Interviewer: The target is a bacterial propanediol dehydratase, possibly a single domain of it: MYVEQERPTVKIFFHEGPRSAALLRQIGFGLEEEGIPYEAVADSSEDEACGLAWNAARASQMEVGIGIDAGTVALHYAKLDRDRPLLKTAAASDSEEIRVIGTNAGRLVKKLPLKITESIVDKVVK

The starting antibody Fv is: VH: QVQLQQSDAELVKPGASVKISCKASGYIFTDLHMHWVKQKPEQGLEWIGYIAPKTNGVKYNEKFKGKATLTADKSSSTAYMQLNSLTSEDSAVYFCKMGTNGYWGQGTTLTVSS VL: DIVMTQSQKFMSTSLGNRVSVTCKASQNVKNRLAWFQQKPGQSPKTLIYSASYRNSGVPDRFTGSGSGTDFTLTINNVQSEDLAEYFCQQDRELPLTFGGGTKLEIK

Computed backbone of the complex, before any changes:
């Protein structure tokens, strides 16, 4: 009787690993603080975080994606070049730095200035 | 901290079924697949399959299709594996595992004996 | 299915030595290779993932190397608590497959 409604989300594509739960929790906190819904999907189709983030951004109706491999967390936007994500950080970074990736994903959706480096969007591409 | 608590050891007769549980805590249950692995004494490890708790999607090793059924209960953060039509070949220790390379449960020993 | 082969079933060494446990995949698995340690009577514990990334809490005397089809777990300065069985596992494709294990004994 119920119709399931799919809503736009930021997508997170990730390799499952020992850090996955902690990384997803911190990224999720950042997105939740910005009020942006997200969906995390275990995905092994790409070898590196950049490609995962690109695919996630292109699968996202919000055009924002995050990719996670063993060493890297990457933030991407669907209109950028595949090889040039907006932001990358080490997966071993402090939880606050990881949370900021989620915060910036939410801010990108809302077209607000990014935290940490306000010029990242200007430097990456356009 | 992540913890995977499995149900107690089982002693069952051939032909019976058993349902092993794995209760997760310390992470968001729906974020990761729950994998199941079989280990026979003095033997290697065999991957049985996984369940995606968010969607109830499952993937099975072809060897275990028809033998194992994987389910999950999001409200209790618990994954289940039912094993059917038990034989002595099903006697083993069974582990749940968080993700492909994550934490392992303590194991549940299944003994199938007449 | 990708077959994972650990050709050495048993290895014996002395405290302080260096040992290398090898694992060979039947197909290219890129860096999608993990190493697990299982001490007697315990469940497996993840040591290394993605070929070379050390899991939290794992001493730096454990190192993983290799890519493609040939992988090595190196244990430097072997300690008595390293008495265990070591398994490799690939996660490049389903089904996940494990090596047969290598039991390390300490003299």

Designer: All structures and outcomes here are computed predictions, with no experimental check behind them.

Interviewer: Numbering each chain sequentially, the first round changes T to R at position 100 of the heavy chain, plus K to H at position 30 and N to F at position 55 of the light. What happens?

Designer: The variant is predicted to bind far worse. In the starting design, our baseline, heavy T100 hydrogen-bonds to target E16, light K30 forms a salt bridge with target D47, and light N55 rests against target P18. The variant has no reliable placement, so the blame can't be apportioned.

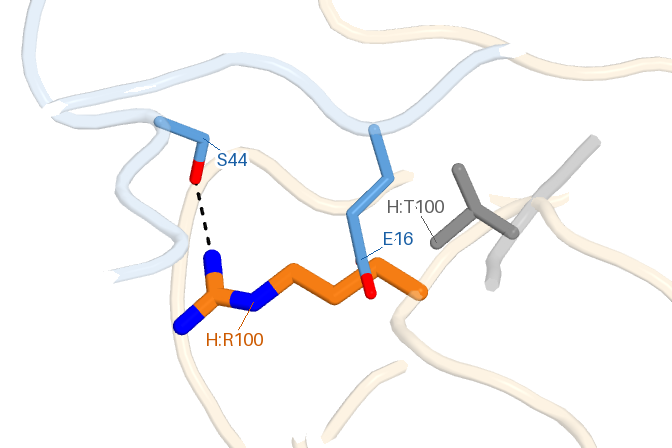
Heavy T to R at position 100 near target E16 and S44, with the old side chain gray, the new one orange and target residues blue. Dashes in these pictures mark polar contacts in a single prediction; the discussion ignores those that don't recur across predictions.

Interviewer: What about K to H at position 54 of the heavy chain, with K to Y at position 30 of the light?

Designer: That is predicted to destabilize the complex severely. Heavy K54, in CDR-H2, hydrogen-bonds to the backbone of target A40. Tyrosine can't supply light K30's positive charge to target D47, which may matter, but the new binding geometry is too uncertain to tell.

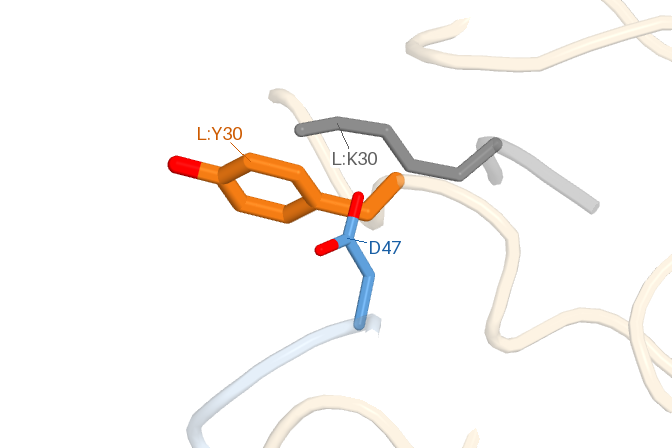
Light K to Y at position 30, beside target D47.

Interviewer: And N to T at position 101 of the heavy chain?

Designer: This mutation is predicted to be advantageous, and it enters the baseline. The asparagine in CDR-H3 only grazes the target's E16, G17 and P18 loop, whereas threonine hydrogen-bonds to the E16 backbone. A short polar side chain plausibly fits better against that loop.

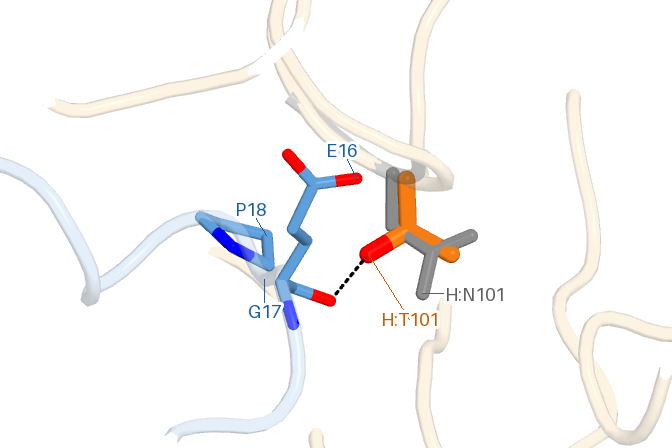
Heavy N to T at position 101, with target E16, G17 and P18.

Interviewer: How does L to R at position 32 of the heavy chain fare?

Designer: It is predicted to be highly damaging. The CDR-H1 leucine nestles against target F14 and S20, where a strand and a helix lie together. No credible arrangement emerges with arginine. I infer that a long, charged side chain is a poor substitute for leucine's nonpolar shape.

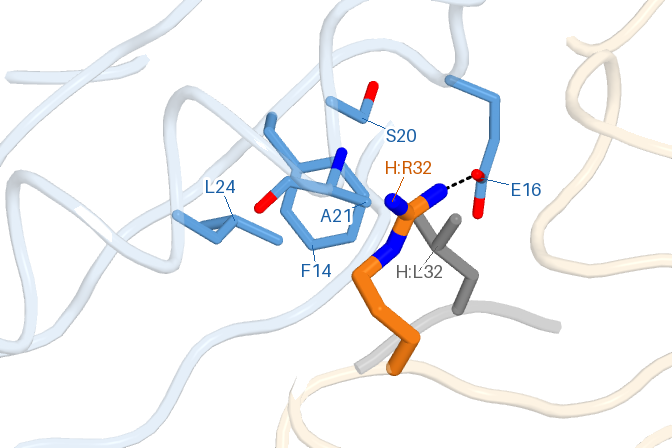
Heavy L to R at position 32, among target F14, E16, S20, A21 and L24.

Interviewer: Next comes Y to F at position 27 of the heavy chain, with Y to D at position 53 of the light.

Designer: Predicted binding is much worse. Heavy Y27 lies against target A21, and light Y53 covers target A70 and G71. Phenylalanine keeps the ring, while aspartate trades it for a charge beside small, uncharged residues. That makes aspartate the likelier culprit, but neither is isolated and the variant's placement is unresolved.

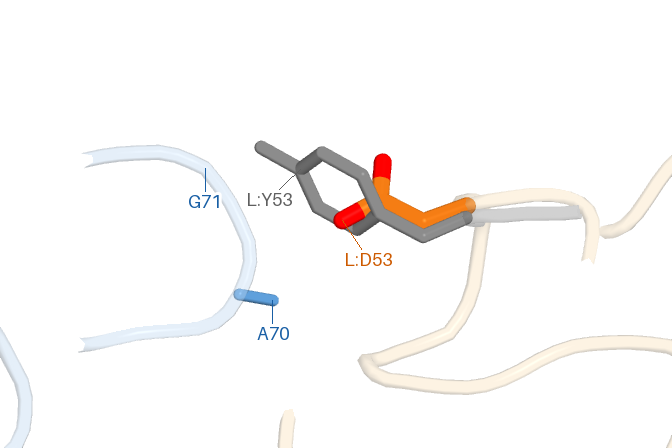
Light Y to D at position 53, overlaid on the earlier design's pose near target A70 and G71.

Interviewer: Suppose the heavy chain takes L to I at position 32, H to P at position 35 and K to R at position 54.

Designer: Together they are predicted to destabilize the complex greatly. Heavy I32 touches target S20 and A21 but leaves F14. Proline can't make heavy H35's hydrogen bond to target E16, and heavy R54 lets go of target A40. Heavy D31 also loses target L24, and heavy T100 loses its bond to the E16 backbone, so the disruption spreads beyond the mutations.

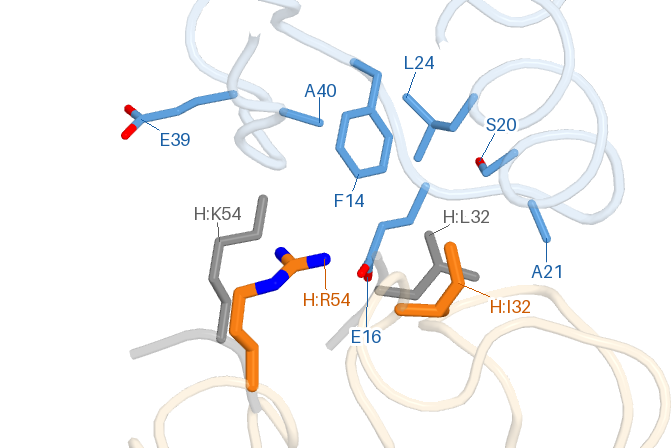
Heavy L to I at position 32 and K to R at position 54, with target residues including F14, S20, A21 and A40.

Interviewer: In the light chain, what follows from K to R at position 30 and R to T at position 32?

Designer: The pair is predicted to bind far worse. Light R30 preserves the salt bridge to target D47. Light R32, however, leans on target H15, and the shorter threonine makes no lasting contact. Lost reach in CDR-L1 is a reasonable guess, though the mutations aren't separated.

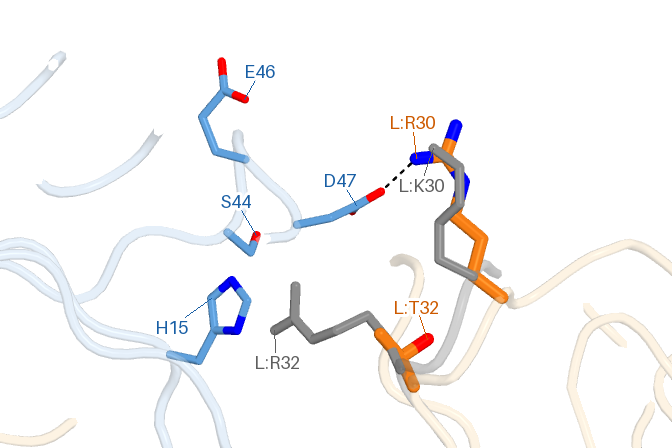
Light K to R at position 30 and R to T at position 32, with target H15, S44, E46 and D47.

Interviewer: What does G to M at position 99 of the heavy chain do?

Designer: Heavy damage is predicted. The glycine only brushes target E16, yet with methionine the antibody can't be placed reliably. There may be no room for a large side chain, or CDR-H3 may need glycine's backbone freedom.

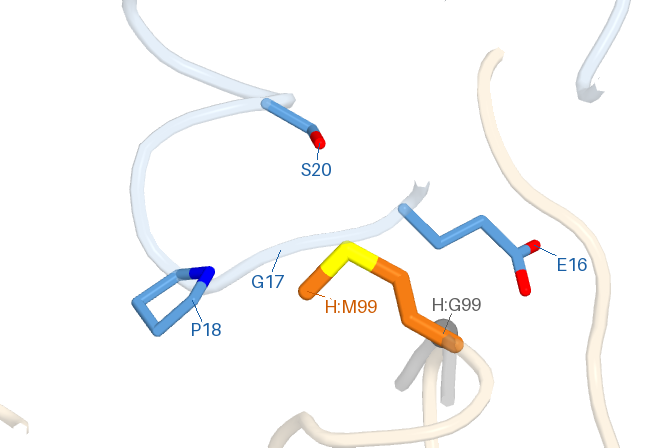
Heavy G to M at position 99, near target E16, G17, P18 and S20.

Interviewer: Take K to R at position 54 of the heavy chain, now with R to L at position 32 of the light.

Designer: The complex is predicted to be much less stable. Heavy R54 merely skims target A40, without the hydrogen bond. Light L32 keeps target H15 and adds S44, but light K30 and R92 lose their salt bridges to target D47. Touching H15 doesn't seem sufficient, and light R32 may help organize the charged group around it.

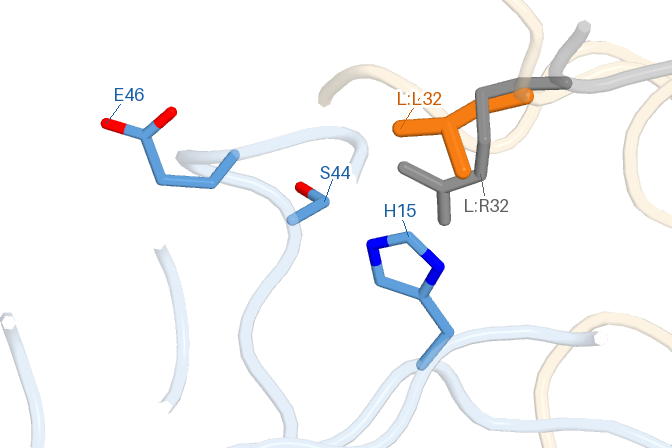
Light R to L at position 32, beside target H15, S44 and E46.

Interviewer: And L to I at position 32 of the heavy chain, with Y to R at position 49 of the light?

Designer: This round is also predicted to bind far worse. Light Y49 is a framework residue, yet it lies against target P18 and A70 and hydrogen-bonds to R19. Arginine would put like charges close together, while isoleucine reshapes the contact with target F14. Either could hurt, and there is no dependable structure to decide between them.

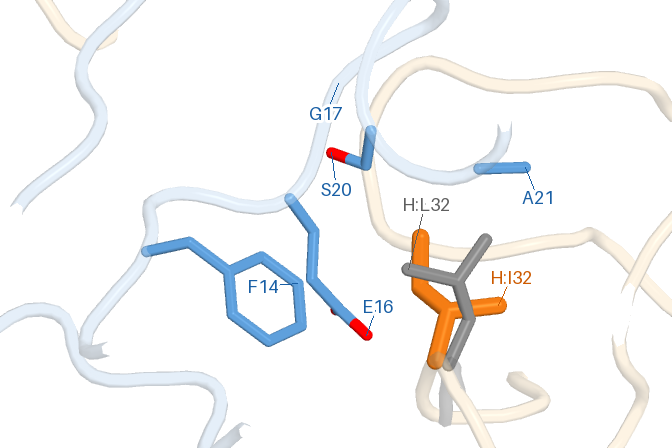
Heavy L to I at position 32, overlaid on the earlier design's pose near target F14, S20 and A21.

Interviewer: How about D to H at position 31 and K to S at position 54, both heavy?

Designer: They are predicted to stabilize the complex, and both join the baseline. Heavy H31 keeps aspartate's contact with target L24 and adds Y38, where a ring plausibly suits the nonpolar and aromatic neighbors. Heavy S54 gives up target A40, and heavy T101 loses its bond to the E16 backbone, so neither bond appears essential. The gain belongs to the pair.

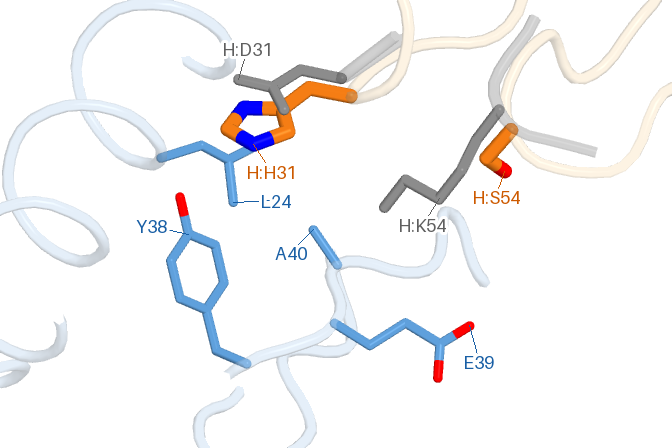
Heavy D to H at position 31 and K to S at position 54, with target L24, Y38, E39 and A40.

Interviewer: Staying in the heavy chain, what about I to M at position 28 and L to S at position 32?

Designer: That combination is predicted to be very damaging. Methionine drops heavy I28's faint contact with target R25. Serine abandons target F14, S20 and A21, all now touched by the leucine, and only grazes E16. Heavy T100 also loses its hydrogen bonds to E16. I suspect the missing leucine, without being able to clear methionine.

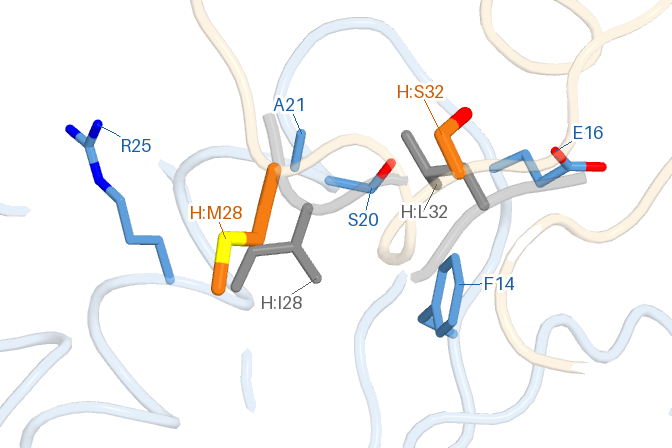
Heavy I to M at position 28 and L to S at position 32, with target F14, E16, S20, A21 and R25.

Interviewer: What comes of T to S at position 101 of the heavy chain?

Designer: It is predicted to be tolerated, with no real change, so threonine stays. Both residues sit lightly against target E16, G17 and P18. Threonine's extra methyl group apparently adds little.

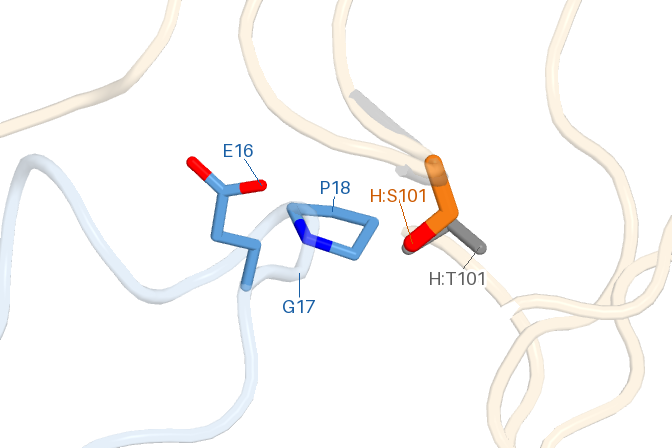
Heavy T to S at position 101, with target E16, G17 and P18.

Interviewer: And L to V at position 32 of the heavy chain?

Designer: Valine is predicted to bind worse. It retains target A21 but loses F14 and S20, and backbone hydrogen bonds linking heavy H33 and T100 to target E16 disappear. Being nonpolar seems insufficient. Leucine's length and branching may seat the neighboring residues on E16, which would also fit the isoleucine and serine variants.

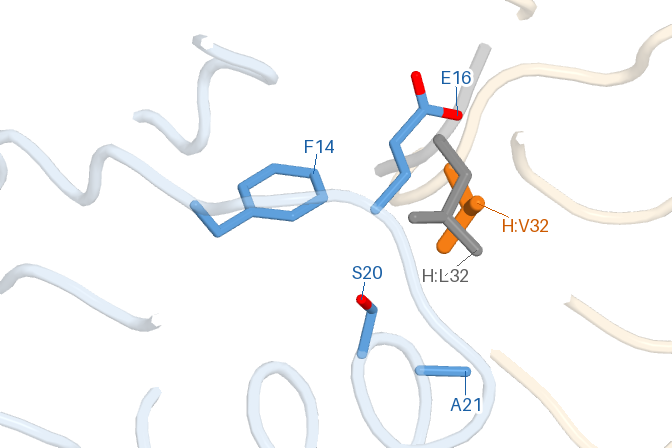
Heavy L to V at position 32, among target F14, E16, S20 and A21.

Interviewer: Now the heavy chain gets A to R at position 52, V to A at position 58 and T to S at position 100.

Designer: The set is predicted to bind better and becomes the baseline. Heavy A52 has no regular partner, but arginine reaches target E39, on a strand, and forms a salt bridge. Heavy position 58 stays off the target. Heavy S100 keeps its backbone hydrogen bond to target E16 while shedding threonine's other contacts there. The salt bridge is an appealing explanation, but no variant isolates it.

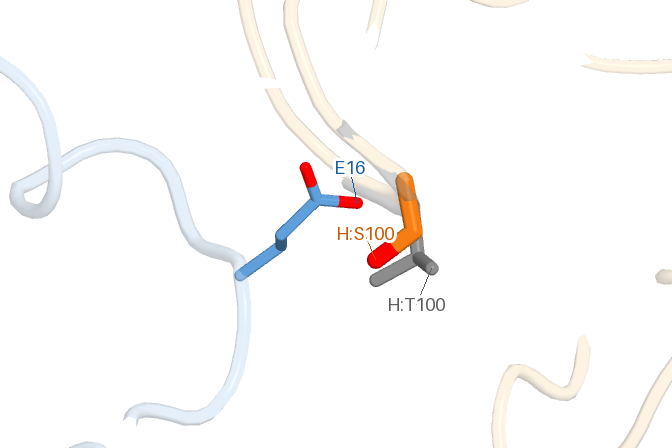
Heavy T to S at position 100, beside target E16.

Interviewer: What is the effect of G to A at position 102 of the heavy chain?

Designer: It is predicted to be neutral, and the baseline keeps glycine. Alanine brushes target G17 as well as P18, which glycine already grazes, while heavy M98 loses contact with target A21. There seems to be room for a methyl group, but no benefit.

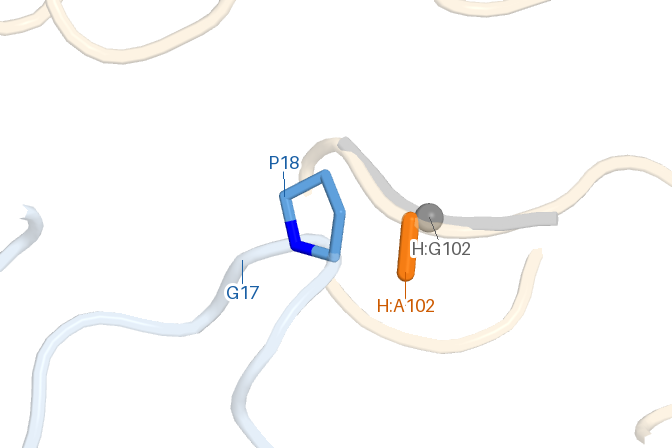
Heavy G to A at position 102, near target G17 and P18.

Interviewer: And Y to N at position 49 of the light chain?

Designer: A large destabilization is predicted. Asparagine hardly reaches target P18 and A70 and loses the hydrogen bond to R19. Heavy M98 leaves target A21, and a new backbone hydrogen bond from light D91 to target S44 doesn't compensate. Tyrosine's broad ring and distant hydroxyl probably both help, consistent with the arginine variant.

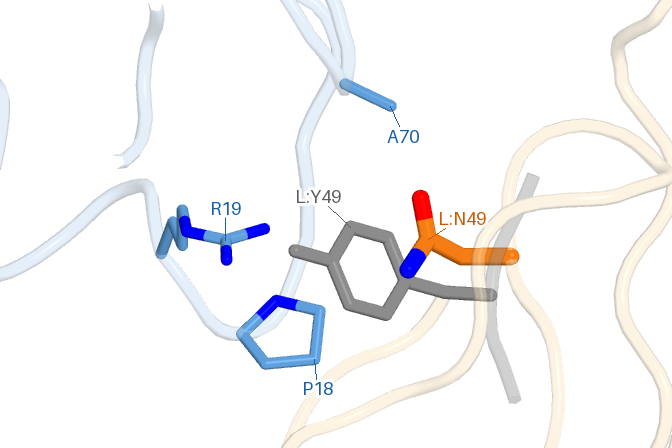
Light Y to N at position 49, with target P18, R19 and A70.

Interviewer: Which design comes out best overall?

Designer: The current baseline, which is predicted to bind far better than the start, with a confidently modelled interface. Its light chain is unchanged, and its heavy chain carries H31, R52, S54, A58, S100 and T101: VH: QVQLQQSDAELVKPGASVKISCKASGYIFTHLHMHWVKQKPEQGLEWIGYIRPSTNGAKYNEKFKGKATLTADKSSSTAYMQLNSLTSEDSAVYFCKMGSTGYWGQGTTLTVSS VL: DIVMTQSQKFMSTSLGNRVSVTCKASQNVKNRLAWFQQKPGQSPKTLIYSASYRNSGVPDRFTGSGSGTDFTLTINNVQSEDLAEYFCQQDRELPLTFGGGTKLEIK

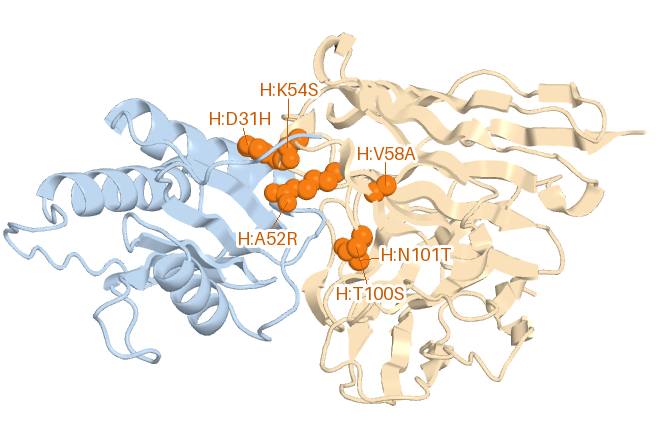
The whole final complex, with the target pale blue, the binder pale orange and side chains that differ from the start as orange spheres.

Interviewer: So what does this target want from a binder?

Designer: The predictions favor hydrogen bonds around target E16, from heavy H33, H35 and S100, with small residues at heavy positions 99 to 102. They favor leucine at heavy 32 against target F14, S20 and A21, with heavy Y27 and M98 also covering A21. The best design adds a ring at heavy 31, touching target L24 and hydrogen-bonding to Y38, and a positive charge at heavy 52 for target E39, though each arrives with other mutations.

On the light chain, they favor tyrosine at 49 for target P18, R19 and A70. More tentatively, they favor keeping Y53 over target A70 and G71, N55 by P18, a positive charge at 30 for D47, and R32 against H15. They argue against bulk at heavy 99, shortening or charging heavy L32, and replacing light Y49 with a small polar residue.